Designing a minibinder against a Trichinella retrotransposon gag domain-containing protein

Target sequence (possibly one domain of the protein): MNKTLSLNKLAIDPTAPDAEKEWKFRLLQFQDFVQLTVEPGIDLLKILRLYLTGSTFEYVQGCKTYDEAIAKPNEVYVKPKYVIFARHEFISRKQRDGESLEEFLHALQRLSKNCEYKNVTAEQYREEMIRDAFINNMSSKEIRTRLLEHSVISL

Starting binder: SYLNPFEPFLDLFEATLAEVRALKAAAGPDDEAARERLRQLGEGRQTLYAMFERFAARSGGDPEAAERIRRLFEEIQREMQ

Predicted starting complex, target first:
């Protein structure tokens, strides 16, 4: 590993196709820098806030600890893609040959734990159900696969 | 591993100076978000310089890099006043 590490400030468009990959990469670059350079007593949260800018900074400005701050952008850049995939797996699950109703119910319960169903307004719930039904019931398997590989449906 | 461990410090200080200048140029007197961002950049600048000093002390000095970083550190303060 002999390449010079450059640390330009980080701002990621959450709607970009590469947002998750870029966030993971740029966080690793920052953590490598910290691993090599920090000593006890340095407030890493202040350094992280200096590194982040734009909307990425806004996600962490209320965080009180470094560990909270490095995890917070995952809610924007990572979780939406995972939730969409998890909900598709849950909604599309059919009872298998030889599977009892009790076994089928337990399988559905396990799948639903990754779906991140939350208290939302009725309007927000309707919007989520429209998105999930669109993805699950479209006729093109190829388009569905591409959408499940991304965290945000491009407008 | 790094081959040039001082370059990230220079990058962050240079980018911070540019952000301070942009915030000062664009923000009105009542822009509380810009004032809070400037305050946080000031804290980050001081913490980053302390981090640089400790790292330079244990890794063997580079006087040219240290002078450039010190000048950037001081220039940011002048821009924030």
């Amino acid at each position: 590993m002999n390449k010079t590490l450059s640390l330009n400030k980080l701002a990621i468009d959450p709607t970009a196709p590469d947002a998750e990959k870029e966030w993971k990469f740029r966080l690793l670059q920052f953590q490598d820098f910290v691993q090599l350079t920090v000593e006890p007593g340095i407030d890493l949260l202040k350094i992280l806030r200096l590194y982040l800018t734009g909307s990425t900074f806004e996600y962490v400005q209320g965080c009180k600890t470094y560990d909270e701050a490095i995890a917070k952008p995952n809610e924007v850049y990572v979780k939406p893609k995972y939730v969409i995939f998890a909900r598709h797996e849950f909604i599309s699950r059919k009872q298998r040959d030889g599977e009892s109703l009790e076994e089928f119910l337990h399988a559905l319960q396990r799948l639903s734990k990754n779906c991140e169903y939350k208290n939302v307004t009725a309007e927000q719930y309707r919007e989520e159900m429209i998105r999930d039904a669109f993805i699950n019931n479209m006729s093109s398997k190829e388009i569905r696969t591409r959408l499940l590989e991304h965290s945000v449906i491009s407008l | 591993s790094y081959l040039n461990p001082f370059e990230p410090f220079l990058d962050l200080f240079e980018a911070t100076l540019a952000e301070v200048r942009a915030l000062k140029a664009a923000a009105g007197p009542d822009d509380e978000a810009a004032r809070e961002r400037l305050r946080q950049l000031g804290e980050g600048r001081q913490t980053l310089y302390a981090m640089f000093e400790r790292f330079a002390a244990r890794s063997g000095g580079d006087p040219e890099a240290a002078e450039r970083i010190r000048r950037l550190f001081e220039e940011i303060q002048r821009e924030m006043q």

All structures and binding effects here are model predictions, and experiments might show otherwise.

1. Problem: Binder Leu3, in the N-terminal loop, only grazes target Lys3 and Thr4. Is predicted binding gained or reduced with Leu3→Lys? Solution: Gained, so this variant becomes the parent sequence. The lysine finds no steady partner, while binder Leu48 picks up target Phe33 and binder Leu12 loses target Tyr51. A charged side chain may suit an exposed position better than a greasy one, but the contacts offer no clear explanation.

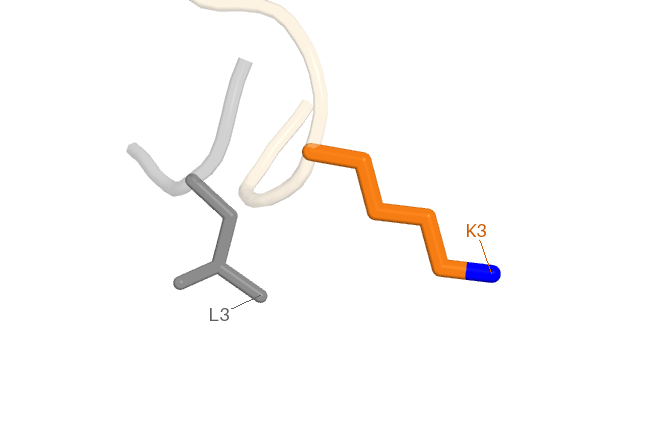
Leu3→Lys, with the old binder overlaid on the new pose, the old side chain gray and the new one orange; target residues, blue in these close-ups, are too distant to appear. Dashes in these pictures mark polar contacts in a single prediction; the text goes by what most predictions agree on, which may be fewer bonds.

2. Problem: Binder Pro8, in the first helix, rests against target Leu5, Leu7 and Phe33. Does Pro8→Arg undermine the parent sequence's predicted binding? Solution: Yes, it undermines it. Arginine keeps Phe33 and hydrogen-bonds to the backbone of target Gln29, but gives up both leucines. The compact, nonpolar proline probably fits this oily patch better than a long, charged chain.

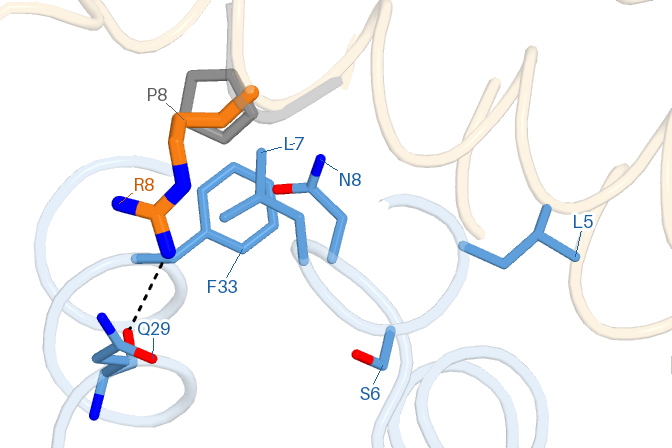
Pro8→Arg among target Leu5, Leu7, Gln29 and Phe33.

3. Problem: Binder Glu19, in the first helix, forms a salt bridge with target Lys9 and a hydrogen bond with target Thr53. Binder Phe55, in the second helix, leans on target Thr37. After Glu19→Arg + Phe55→Leu, is the binder predicted to bind more or less avidly? Solution: Less avidly, it seems. Arg19 reaches the backbone of target Arg49, Leu50 and Leu52, but the salt bridge is gone, and Leu55 hardly reaches Thr37. Reversing the charge near Lys9 is a likely cost, though either mutation could contribute.

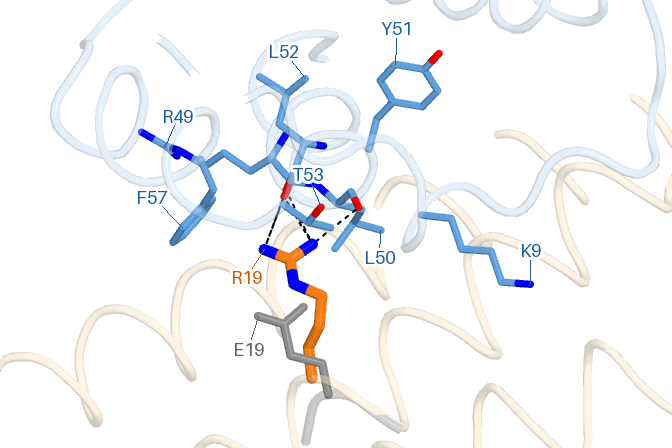
Glu19→Arg with target Lys9, Arg49, Leu50, Leu52 and Thr53.

4. Problem: On the binder's second helix, Ala50 just brushes target Ile42, and Phe55 meets target Thr37. True or false: Ala50→Leu + Phe55→Tyr would cost some predicted binding. Solution: False; binding is retained at about the same level, and the parent sequence stays. Leu50 now packs against target Ile42, and tyrosine keeps the Thr37 contact. This edge seems to accept extra bulk without rewarding it.

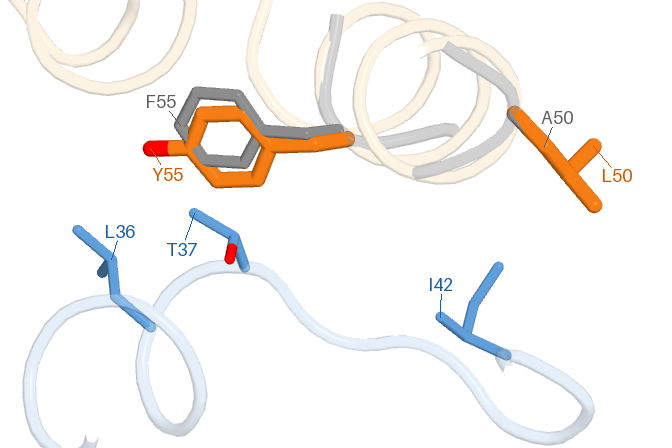
Ala50→Leu + Phe55→Tyr beside target Leu36, Thr37 and Ile42.

5. Problem: Binder Arg37, in the second helix, hydrogen-bonds to the backbone of target Arg49 and Leu52 and lies against target Thr53 and Phe57. It also sits near the like charge of target Lys9. Is modelled binding gained or reduced with Arg37→Ser? Solution: Reduced. Serine keeps only Phe57. Arginine's long reach and its hydrogen bonds to the backbone apparently outweigh any repulsion from the lysine.

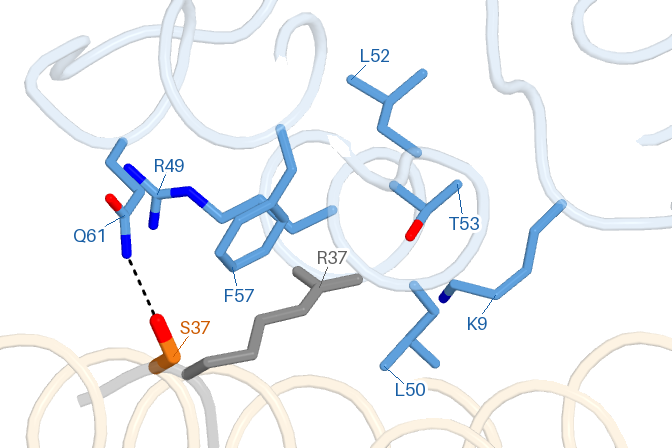
Arg37→Ser with target Lys9, Arg49, Leu52, Thr53 and Phe57.

6. Problem: Binder Gly44, in the second helix, makes glancing contact with target Lys46, Ile47 and Leu50. Does Gly44→Met undermine the binding predicted for the parent sequence? Solution: Yes, severely. The variant has no reliable bound arrangement, so its contacts cannot be read. Glycine probably lets the binder's helix lie close to the target's, leaving no room for methionine. Sparse contacts need not mean spare space.

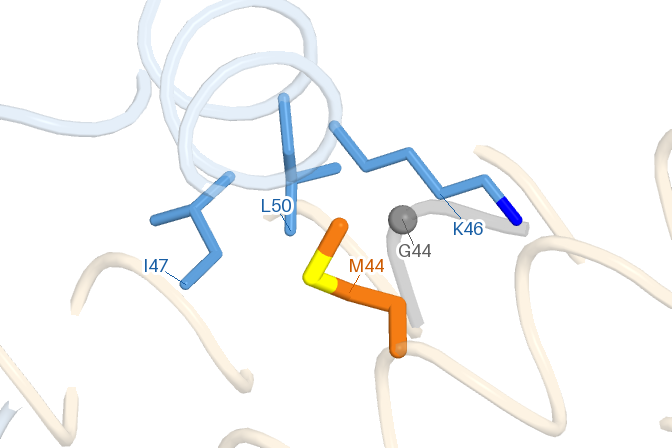
Gly44→Met by target Lys46, Ile47 and Leu50.

7. Problem: Binder Phe9, in the first helix, packs against target Phe33 and Thr37. After Phe9→Leu, should we expect the binder to bind more or less avidly? Solution: Less avidly, it seems. Leucine holds on to Phe33 but loses Thr37. Both side chains are hydrophobic, so the likely difference is that the broad aromatic ring spans more of the target's helix.

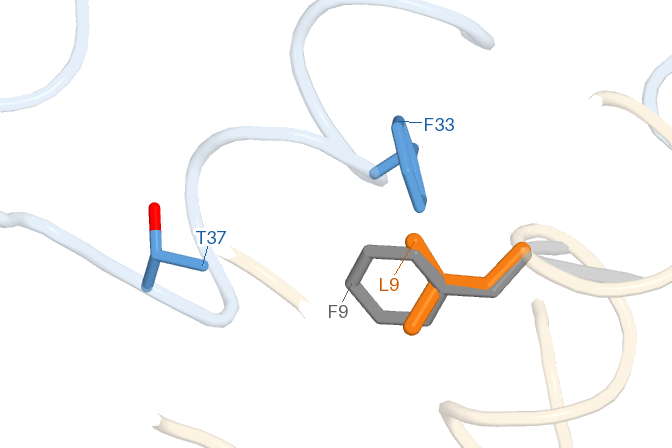
Phe9→Leu against target Phe33 and Thr37.

8. Problem: Binder Leu12, in the first helix, nestles among target Leu7, Phe33 and Leu50, while binder Glu43, in the second, lies against target Lys46. True or false: Leu12→Met + Glu43→Arg would cost some predicted binding. Solution: True, and the loss is large. Met12 trades Phe33 for target Tyr51, and Arg43 has no lasting contact. Poorer hydrophobic fit and a positive charge facing Lys46 are both plausible causes, and this variant cannot separate them.

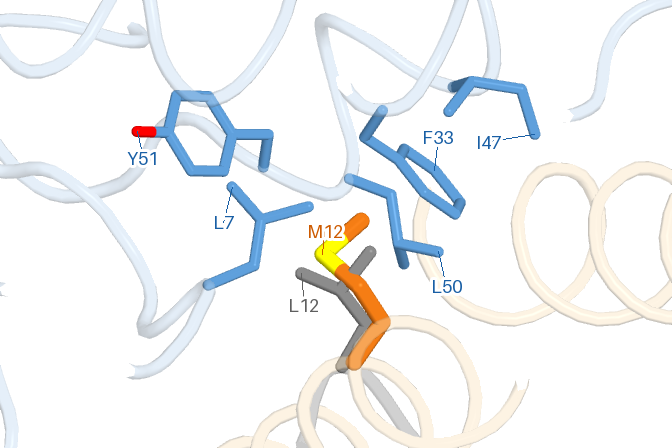
Leu12→Met among target Leu7, Phe33, Leu50 and Tyr51.

9. Problem: Binder Glu19 pairs with target Lys9 and hydrogen-bonds to target Thr53. Is computed binding gained or reduced with Glu19→Leu? Solution: Reduced, by a wide margin. Leucine can form neither bond and only skims Thr53. Binder Ala15 and Thr16 also lose their contacts with Lys9, which suggests that the glutamate holds this lysine where its neighbors can use it.

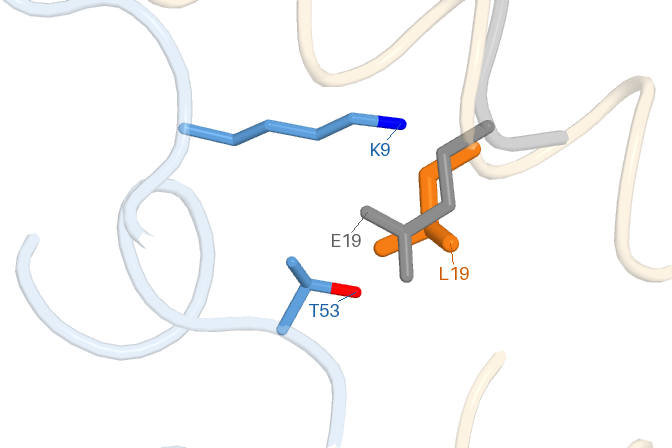
Glu19→Leu near target Lys9 and Thr53.

10. Problem: Binder Ala15, in the first helix, touches target Lys9. Binder Met51, in the second, spreads across target Phe33, Thr37, Val38 and Ile42. Does Ala15→Gln + Met51→Ala undermine the parent sequence's predicted binding? Solution: No, it builds on it, and both mutations enter the new parent sequence. Gln15 lies along target Asn8 and Lys9, hydrogen-bonding to Asn8 and to the Lys9 backbone, while Ala51 keeps only Val38. Glutamine's amide may suit this polar loop, or the smaller residue at 51 may ease crowding; the credit belongs to the pair.

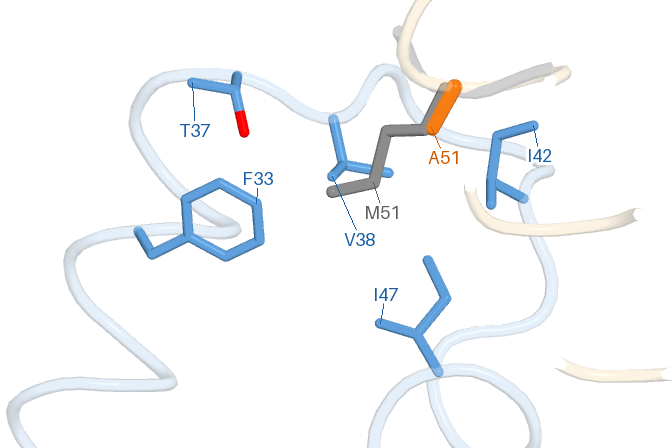
Met51→Ala with target Phe33, Thr37, Val38 and Ile42.

11. Problem: Binder Gln40, in the second helix, now hydrogen-bonds to target Gln61, and binder Phe55 still leans on target Thr37. After Gln40→Ala + Phe55→Ile, is the binder predicted to bind more or less avidly? Solution: Apparently neither; binding looks unchanged, and the parent sequence is kept. Ala40 settles against target Phe57, Ile55 keeps Thr37, and binder Arg37 adds hydrogen bonds to target Thr53 and the Leu50 backbone. The Gln61 bond looks replaceable, and position 55 seems not to need a ring.

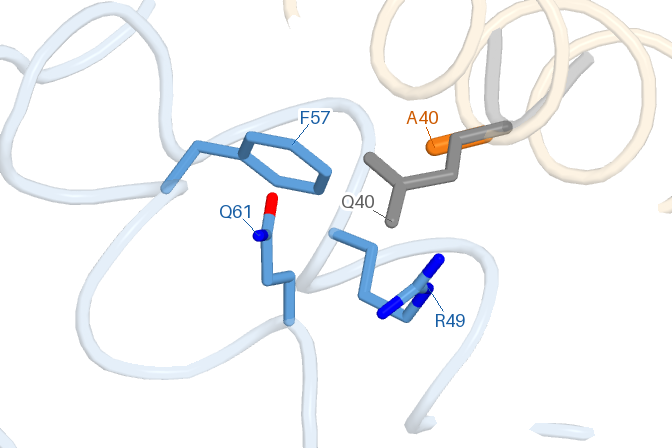
Gln40→Ala near target Arg49, Phe57 and Gln61.

12. Problem: Binder Tyr2, in the N-terminal loop, rests on target Leu5, and binder Thr16, in the first helix, hydrogen-bonds to target Lys9. True or false: Tyr2→Pro + Thr16→Ser would cost some predicted binding. Solution: True, binding is lost. Pro2 has no steady partner, and Ser16 loses the hydrogen bond despite keeping a hydroxyl. Threonine's methyl group may help aim that hydroxyl, though the proline could also be responsible.

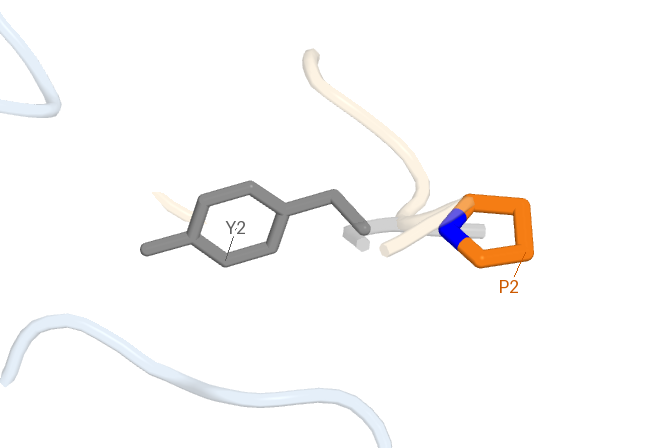
Tyr2→Pro, with the old binder overlaid on the new pose and no target residue near enough to show.

13. Problem: Binder Asn4, in the N-terminal loop, has no stable target contact, and binder Glu7, in the first helix, grazes target Leu5. Is predicted binding gained or reduced with Asn4→Glu + Glu7→Arg? Solution: Neither; it is about the same, so neither mutation is kept. Glu4 brushes target Thr4, and Arg7 skims target Thr4, Leu5 and Ser6. Both probably face mostly water, where charge matters less.

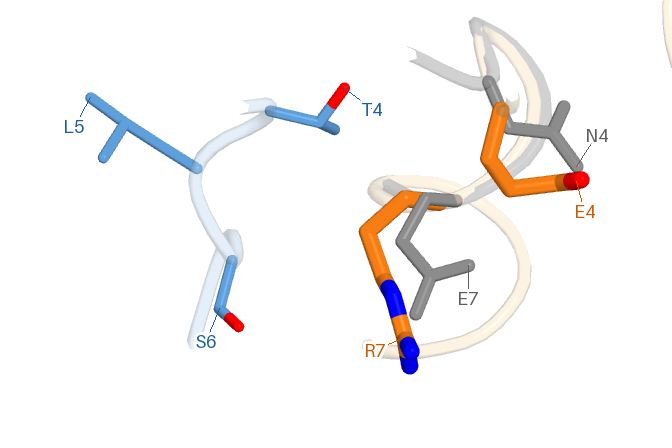
Asn4→Glu + Glu7→Arg beside target Thr4, Leu5 and Ser6.

14. Problem: Ser1, at the binder's tip, is in faint contact with target Lys3, and binder Ala51 sits against target Val38. Does Ser1→Tyr + Ala51→Ile undermine the parent sequence's modelled binding? Solution: Yes, it undermines it. Tyr1 finds no steady partner. Ile51 touches target Thr37, Val38, Ile42 and Ile47, but binder Thr47 loses target Asp43 and Lys46, and binder Thr16 loses its bond to target Lys9. The branched side chain may wedge the surfaces apart, although an effect of the tyrosine cannot be excluded.

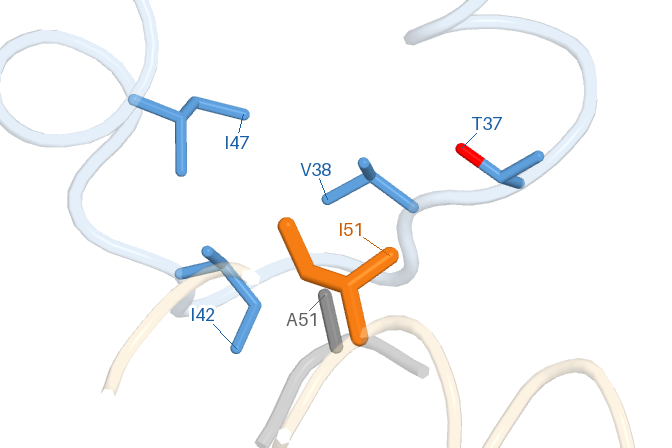
Ala51→Ile among target Thr37, Val38, Ile42 and Ile47.

15. Problem: On the binder's second helix, Glu36 has no regular partner, while Thr47 packs against target Asp43, Lys46 and Ile47. After Glu36→Thr + Thr47→Ala, should we expect more or less avid binding? Solution: Apparently neither, and the parent sequence stands. Thr36 just reaches target Gln61, and Ala47 keeps only target Ile47. Binder Ala51 gains target Ile42, and binder Arg54 bonds to the backbone of target Pro40, which may offset the lost contacts.

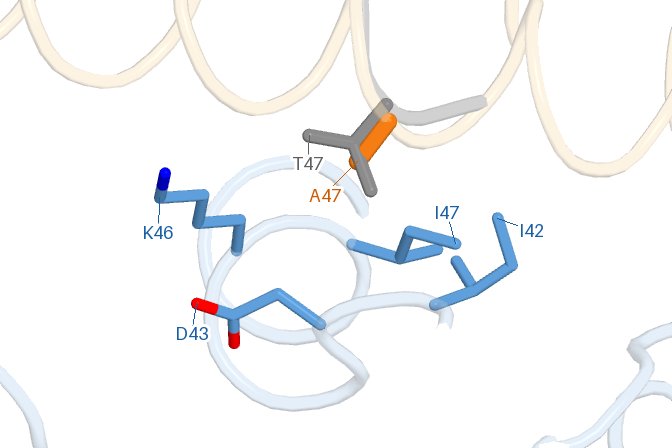
Thr47→Ala with target Ile42, Asp43, Lys46 and Ile47.

16. Problem: Binder Asn4 makes no lasting contact with the target. True or false: Asn4→Glu alone would cost some predicted binding. Solution: False; binding is retained without a clear gain, so the mutation is left out. Glutamate has no steady partner either. This suggests that the earlier pairing with Glu7→Arg was not hiding two effects that cancelled.

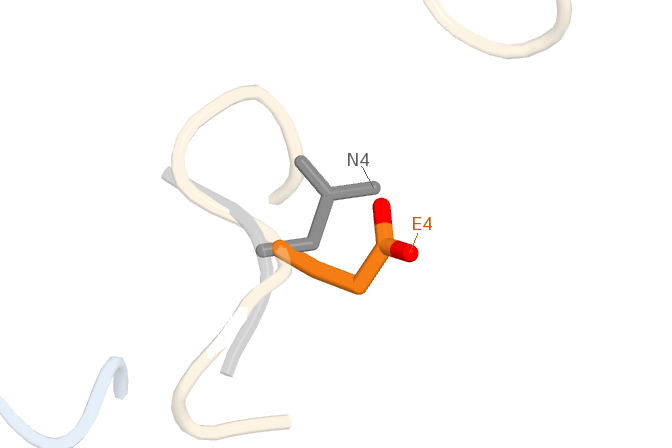
Asn4→Glu, with no target residue within drawing range.

17. Problem: Binder Phe9 covers target Phe33 and Thr37, and binder Arg37 bonds to the backbone of target Arg49 and Leu52 while resting on target Phe57. Is predicted binding gained or reduced with Phe9→Leu + Arg37→Ile? Solution: Sharply reduced, with no dependable placement of the binder on the target. Phe9→Leu was already unfavorable alone, and isoleucine, like serine, cannot reproduce arginine's far-reaching hydrogen bonds. Weakening an anchor on each helix probably compounds the damage.

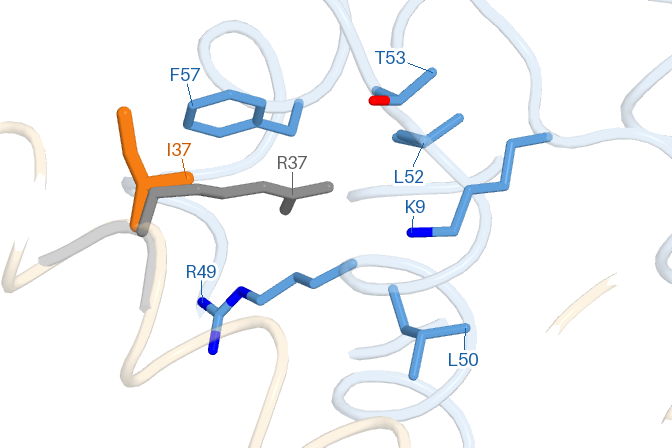
Arg37→Ile, with the variant overlaid on the earlier design's pose, near target Lys9, Arg49, Leu52 and Phe57.

18. Problem: Binder Tyr2 lies on target Leu5, and binder Gln40 hydrogen-bonds to target Gln61. Does Tyr2→Lys + Gln40→Ser undermine the parent sequence's predicted binding? Solution: No, it keeps pace, though without replacing the parent. Lys2 loses Leu5, Ser40 meets target Phe57, and binder Arg37 again adds bonds to target Thr53 and the Leu50 backbone. A small residue at 40 may give the arginine room. Tyrosine's contact looks dispensable, hinting that the earlier loss with Tyr2→Pro + Thr16→Ser came from the serine or from proline's rigidity.

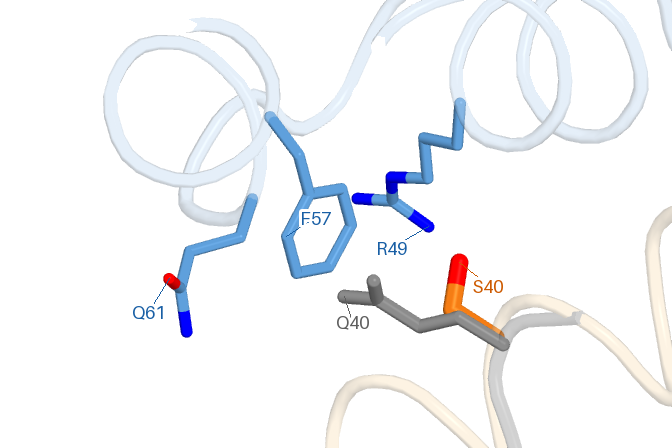
Gln40→Ser near target Arg49, Phe57 and Gln61.

19. Problem: Binder Gln15 hydrogen-bonds to target Asn8 and the Lys9 backbone, and binder Glu19 engages target Lys9 and Thr53. After Gln15→Tyr + Glu19→His, is the binder predicted to bind more or less avidly? Solution: Less avidly, it seems. Tyr15 lies along the same loop, bonding to the backbone of target Leu7 and Lys9. His19 turns to target Phe57, and Lys9 loses both the salt bridge and its bond to binder Thr16. The missing negative charge fits the other losses at position 19, though the tyrosine may contribute.

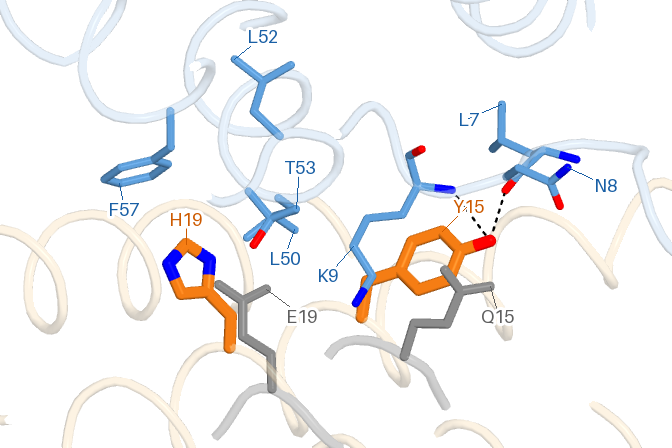
Gln15→Tyr + Glu19→His with target Leu7, Asn8, Lys9, Thr53 and Phe57.

The best design overall is variant 10, which carries Leu3→Lys + Ala15→Gln + Met51→Ala. Its modelled interface is confident, and its predicted binding is far better than the starting binder's.

Final sequence: SYKNPFEPFLDLFEQTLAEVRALKAAAGPDDEAARERLRQLGEGRQTLYAAFERFAARSGGDPEAAERIRRLFEEIQREMQ

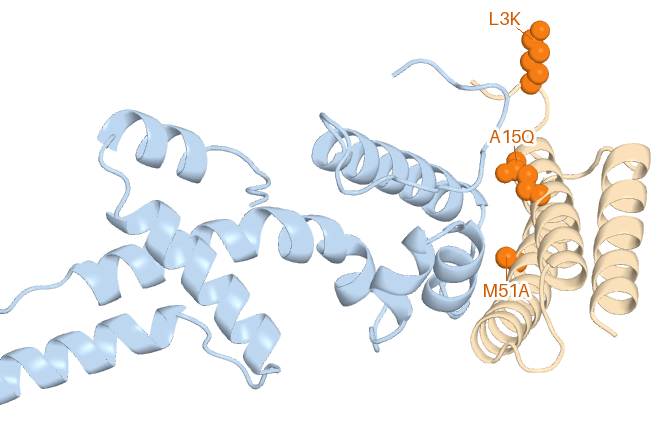
The final complex, with the target pale blue, the binder pale orange and the side chains that differ from the start as orange spheres.

The predictions favor a binder that covers the hydrophobic patch around target Leu7, Phe33 and Leu50 with a compact proline at 8, an aromatic ring at 9 and, less certainly, leucine at 12. Next to it they favor polar partners: glutamate at 19 for target Lys9 and Thr53, probably threonine at 16, and arginine at 37 for the backbone of target Arg49 and Leu52. Glutamine at 15 and alanine at 51 are favored as a pair. Binder Asp11, Leu41, Leu48, Arg54 and Arg58 also contact the target, but were never varied.

Binder positions 4, 7, 36, 40, 47, 50 and 55 accept some substitutions with little predicted effect, and position 3 does better with lysine than leucine. The predictions argue against removing the negative charge at 19, shortening the side chain at 37 or adding bulk in place of Gly44. More tentatively, they disfavor a large residue at 51 and a positive charge at 43, opposite target Lys46.